# Mutating a minibinder against an ArsR family regulator

The starting design was a 63-residue minibinder that rested its second and third helices against a bacterial ArsR family transcriptional regulator.

Target sequence: MKSISEFLEELAQSNDEMEIVVFFHNNQFAMDTALNIARWLKKDYSQIEDQLTHLFSLGVLEKMGEGSSAIYSYTQDIEKIKVLDRFIKLIRERLKK

Starting binder: SPEAERRAQETLREVERQLRAKGVTLSPSEKRFILRYIRRAAHLDPAVVTPIVVGAVRHAYGV

Structure prediction before any mutation:
Amino acid sequence: MKSISEFLEELAQSNDEMEIVVFFHNNQFAMDTALNIARWLKKDYSQIEDQLTHLFSLGVLEKMGEGSSAIYSYTQDIEKIKVLDRFIKLIRERLKK
Amino acid sequence: SPEAERRAQETLREVERQLRAKGVTLSPSEKRFILRYIRRAAHLDPAVVTPIVVGAVRHAYGV
């Protein structure tokens, strides 16, 4: 399993995956299917589903069910949330130029 | 807190009631997942949490 810092470095290099993480971090009570998440983010469904699956495999997202009817939500792990919060704040500071 | 847990269980019961009205019965694993989510959202008004959960499940089941 990748270390948390390796995961975060990879995430910083993927704009679309980062958008999904930021969406859930800013909407920590969001719970929905890949189709609705894609609609909310105005992105292609198949790309979003692949990225949600990857974020689930990394433990950033939780999943209920399988396939096209799976429901995704943000991690409930308080320590992961704290790490993700710190990381997102650092990325936002870099992007302010 | 005991009050937050009571509220979470009440919210789960209401979610289950609304889903049963749509022909959906949650499996034990689905109930555990949803209850865990509701517990995290326990500081929110159940009137906010219930539609979020019911809406997501209805969308997933196509009802």

On the binder's helix 2, E30, F33 and I34 gathered around M64 in a target strand, while Y37 lay against F29 and M31 in a target loop. On helix 3, A56 and A60 met target I71, and H59 reached target T33 and N36.

All structures and outcomes here came from computation, not from an assay. Each round was compared with the parent, the best design up to that point.

## Round 1

Change: F33->I/Y37->I/V57->D. Predicted effect on the binder's hold: looser. The variant could not be placed reliably. It had lost the two rings covering target M31 and gained a charge beside target M64 and I71, any of which could have hurt.

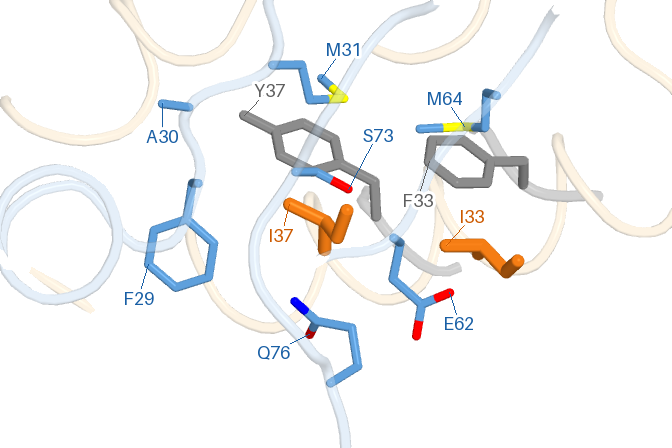
Y37->I and F33->I near target F29, M31 and M64, with old side chains gray, new ones orange and target residues blue. Dashes in these pictures mark polar contacts in a single prediction; only those that persist from model to model count as bonds in the text.

## Round 2

The predicted grip of the E30->D/F33->H/R40->E variant loosened. Its position on the target was uncertain. In the parent, E30 and F33 had leaned on target M64, and R40 had hydrogen-bonded to target Q28. A shorter acid, a more polar ring and a reversed charge were all plausible liabilities.

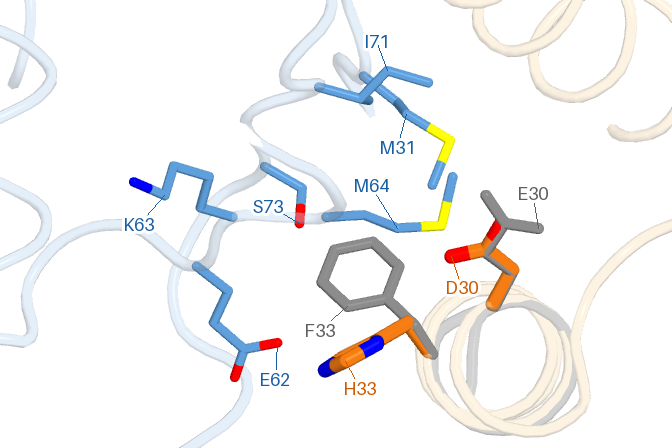
F33->H and E30->D, laid onto the parent's pose, near target M31, E62 and M64.

## Round 3

With F33->Y/I34->S/A60->S, the design was modelled as a looser binder than the parent. No dependable complex emerged. Each mutation brought a hydroxyl to a nonpolar contact, at target M64 or I71, where shedding water may have gone unrewarded.

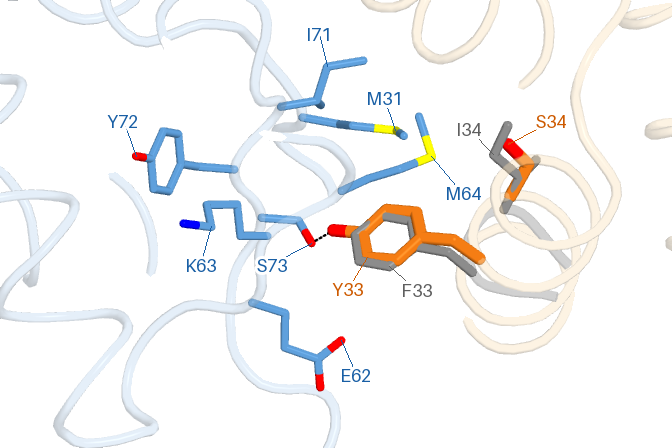
F33->Y and I34->S near target M31, K63 and M64.

## Round 4

Change: A60->V. Computed effect on the hold: looser. The alanine had fitted against target S69 and I71, but the valine variant had no clear placement. A branched side chain was probably too bulky for this close approach.

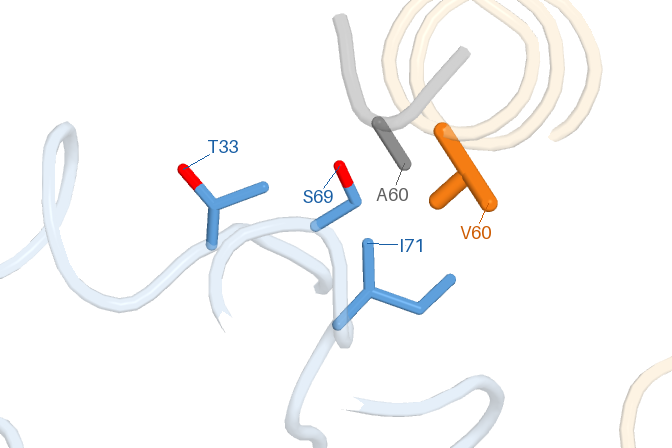
A60->V near target T33, S69 and I71.

## Round 5

The predicted grip of the R36->Q variant neither tightened nor loosened. The arginine's salt bridge with target E62 gave way to a glancing contact with target Q76. That ion pair apparently contributed little, and the parent was retained.

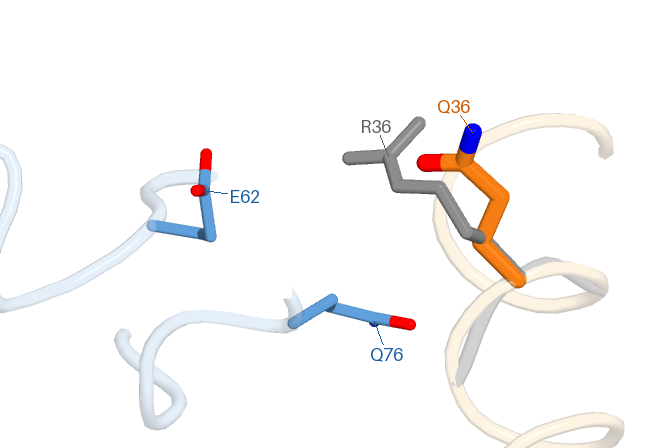
R36->Q near target E62 and Q76.

## Round 6

F33->L gave a looser predicted binder than the parent. The phenylalanine had spanned target M31, E62, K63 and M64, whereas leucine left the binding geometry unresolved. Hydrophobicity alone seemed insufficient. Since tyrosine and histidine had also appeared in weaker variants, the site may have needed a ring both flat and wholly nonpolar.

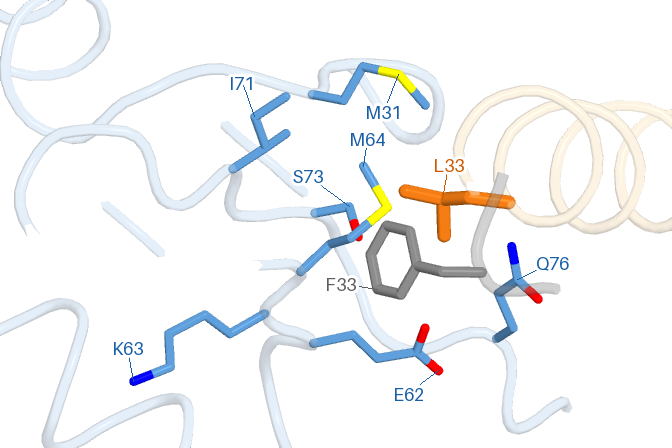
F33->L near target M31, E62, K63 and M64.

## Round 7

Change: V53->G/A56->L. Expected effect on the hold: looser. Binder V53 had grazed target M31, and A56 had nestled against M31 and I71. The variant could not be positioned with confidence. Glycine may have weakened helix 3, or leucine may have overfilled the alanine's space.

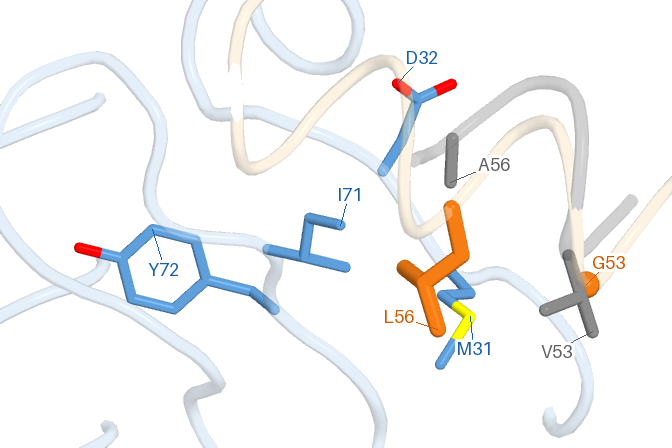
A56->L and V53->G, laid onto the parent's pose, near target M31 and I71.

## Round 8

The modelled grip of the V57->P variant loosened. Valine had only brushed target M64 and I71, yet the variant had no trustworthy placement. Proline cannot donate a backbone hydrogen bond, so it may have distorted helix 3.

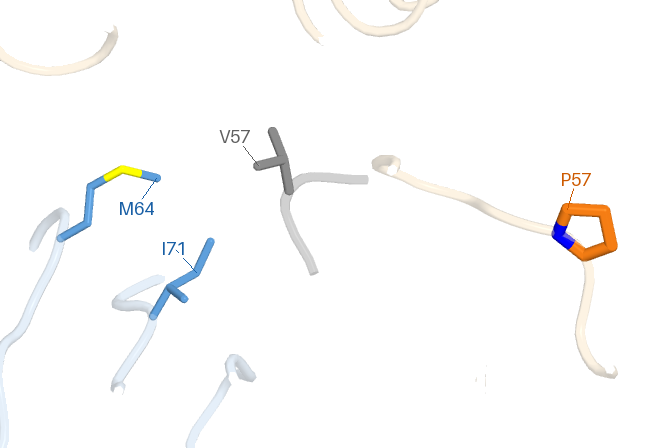
V57->P, laid onto the parent's pose, near target M64 and I71.

## Round 9

H59->R produced a far tighter predicted binder and became the parent. Histidine had hydrogen-bonded to target T33 and N36 and touched L35. Arginine gave up those bonds, stayed against N36 and formed a salt bridge with target D32. Its long reach and charged guanidinium group probably suited that loop aspartate, a more valuable partner than E62 had seemed in round 5.

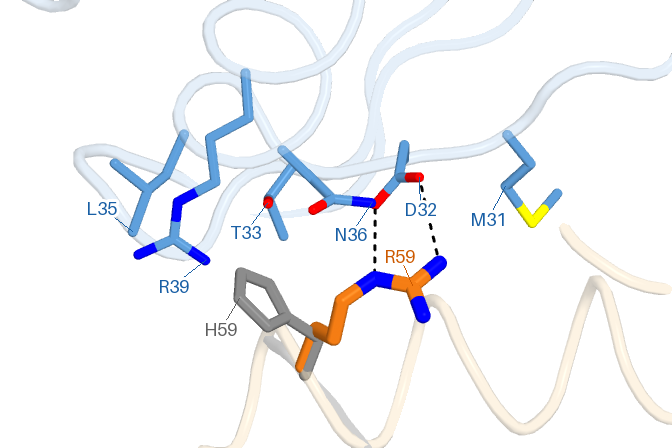
H59->R near target D32, T33 and N36.

## Round 10

Change: A56->E. Predicted effect on the hold: far looser. The alanine's snug contact with target M31 and I71 was replaced by no credible arrangement. Glutamate brought both bulk and charge to a nonpolar spot. Together with the leucine variant, this suggested that space was scarce.

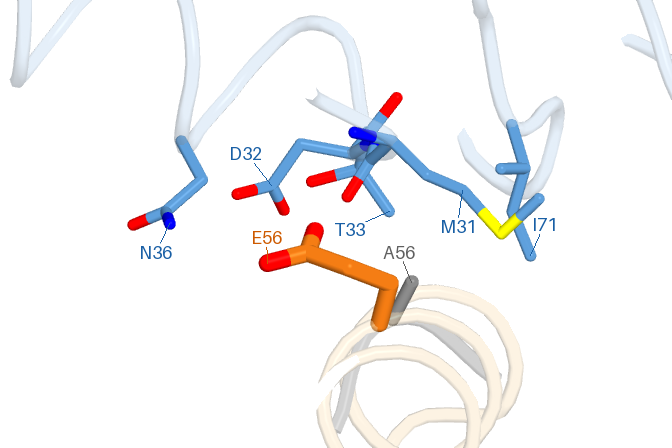
A56->E, laid onto the parent's pose, near target M31, D32 and I71.

## Round 11

The computed grip of the L44->F/V53->T/R59->I variant loosened greatly. Its placement was uncertain. Isoleucine could not ion-pair with target D32, a likely cost, but the mutations also altered L44's contact with target F29 and V53's with target M31.

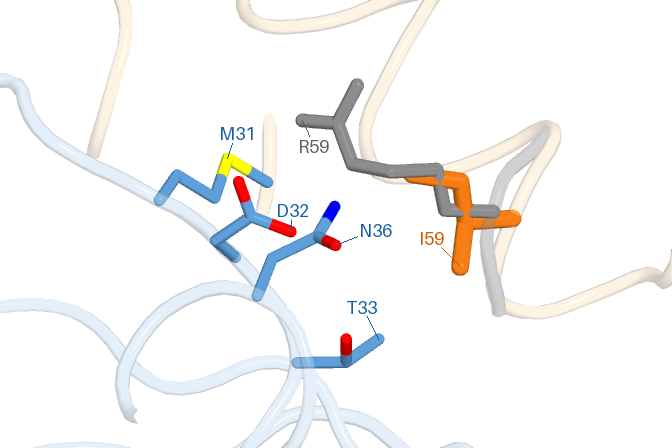
R59->I near target D32, T33 and N36.

## Round 12

V53->L/R59->K yielded a far looser predicted binder than the parent. No reliable complex was found, although both mutations were conservative. Lysine may have failed to reproduce arginine's pairing with target D32, or leucine may have fitted poorly against target M31.

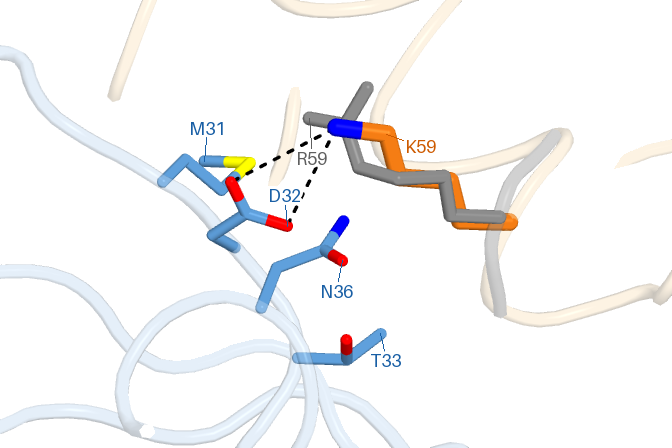
R59->K near target M31, D32 and N36.

## Round 13

Change: L44->Y/V53->N/A60->L. Modelled effect on the hold: far looser. The variant found no convincing seat. In this parent, A60 lay close enough to target S69 for a backbone hydrogen bond, so leucine may have crowded the site. The more polar residues facing target F29 and M31 could also have contributed.

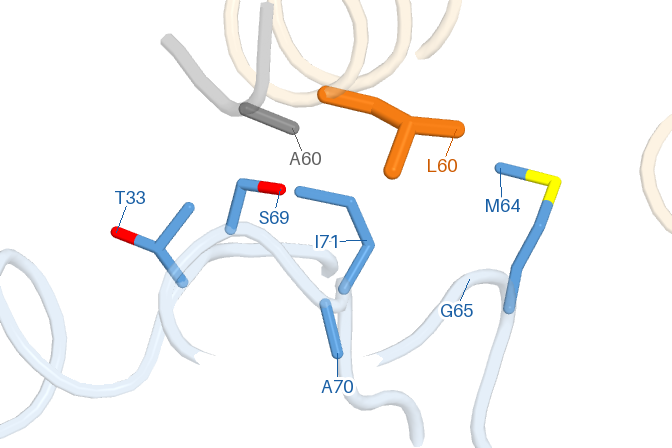
A60->L near target M64, S69 and I71.

## Round 14

The predicted grip of the I52->R/Y61->K variant tightened, and it became the parent. Isoleucine had only skimmed target F29 and M31, while arginine donated a hydrogen bond to the backbone of F29. Binder position 61 made no lasting contact before or after. The new bond was the likelier cause, though neither mutation was tested alone.

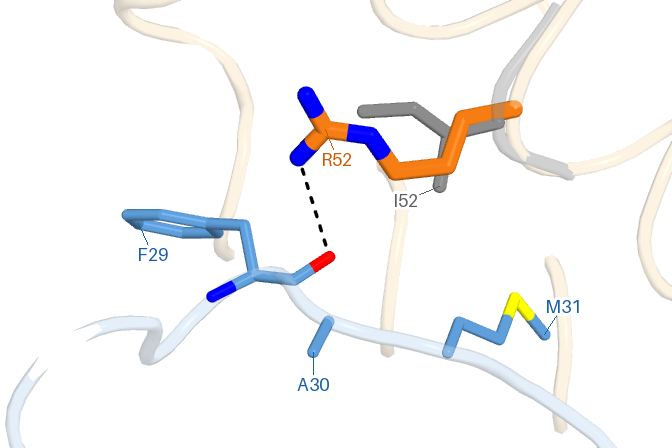
I52->R near target F29, A30 and M31.

## Round 15

With Y37->I/R59->Q, the design was computed to bind far more loosely than the parent. Binder I37 touched target M31 and S73 but lost both tyrosine's contact with F29 and its hydrogen bond to that residue's backbone. Binder Q59 lay against target T33 and N36 without the D32 salt bridge. Elsewhere, binder F33 left target M31, and R52 lost its bond to target F29. The damage thus appeared to spread along the target loop.

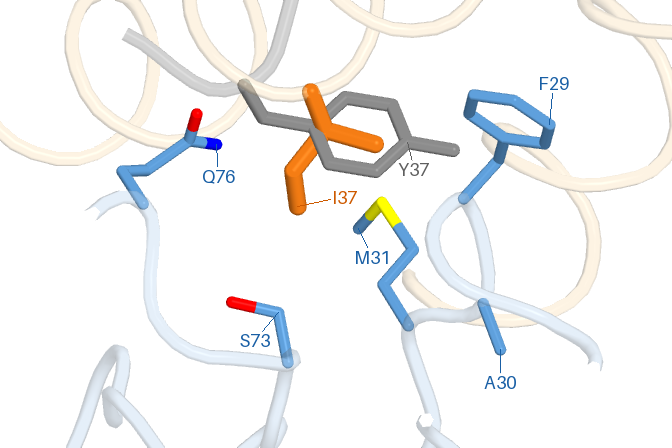
Y37->I near target F29, M31 and S73.

## Round 16

Change: Y37->F/P51->D/V53->I. Predicted effect on the hold: tighter. All three mutations were carried forward. Phenylalanine kept the ring contacts with target F29 and M31 without tyrosine's hydrogen bond, suggesting that the ring mattered more than the hydroxyl. Isoleucine pressed against target M31, which valine had touched only lightly in the parent. Binder position 51 stayed clear of the target. The gain could not be assigned to one mutation.

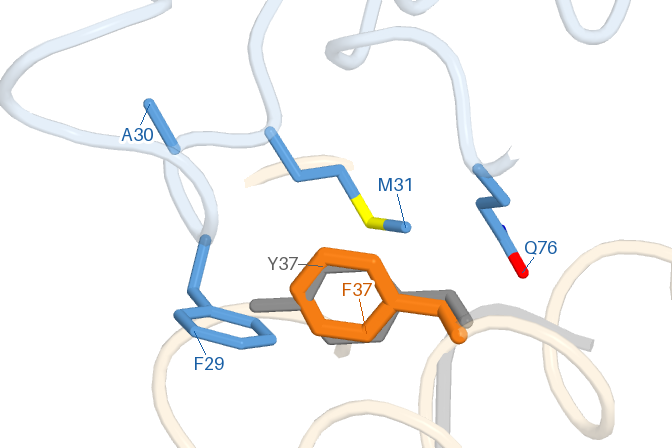
Y37->F near target F29, A30 and M31.

## Round 17

The expected grip of the R36->Q/R52->E/A60->D variant loosened greatly. It could not be placed with any certainty. R36->Q had been neutral in an earlier parent, which pointed toward the two acids. Glutamate could not replace R52 as a donor to the target's F29 backbone, and aspartate put a charge against target S69 and I71.

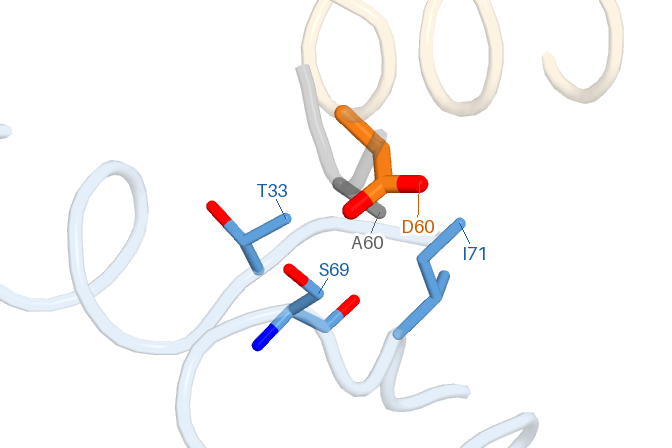
A60->D near target T33, S69 and I71.

## The final design

The best design came from round 16 and carried Y37->F/P51->D/I52->R/V53->I/H59->R/Y61->K. It had a confidently modelled interface and was predicted to bind far more tightly than the starting design.

Final binder: SPEAERRAQETLREVERQLRAKGVTLSPSEKRFILRFIRRAAHLDPAVVTDRIVGAVRRAKGV

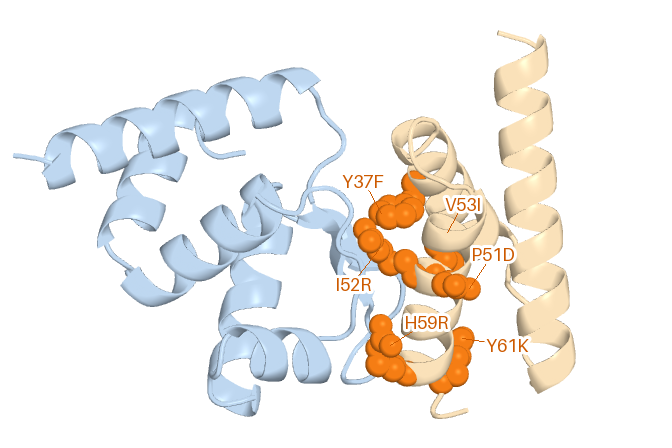
The final complex, with the target pale blue, the binder pale orange and side chains that differ from the start as orange spheres.

## What the target wants

The predictions favored nonpolar cover for target F29, M31, M64 and I71. On the binder, this meant phenylalanine at 33, an aromatic ring at 37 and small residues at 56 and 60, where alanine served best. Isoleucine at 53 also fitted, though it was never tested alone.

Around that core, the predictions favored arginines directed at the target loop. Binder R59, paired with target D32, gave the clearest single gain, and R52 reached the backbone of target F29. The salt bridge from binder R36 to target E62 appeared dispensable.

They disfavored bulk or negative charge at binder positions 56 and 60, proline at 57, and replacement of F33. Once R59 was in place, every variant that exchanged it was predicted to bind far more loosely, even with lysine, although each carried other mutations too.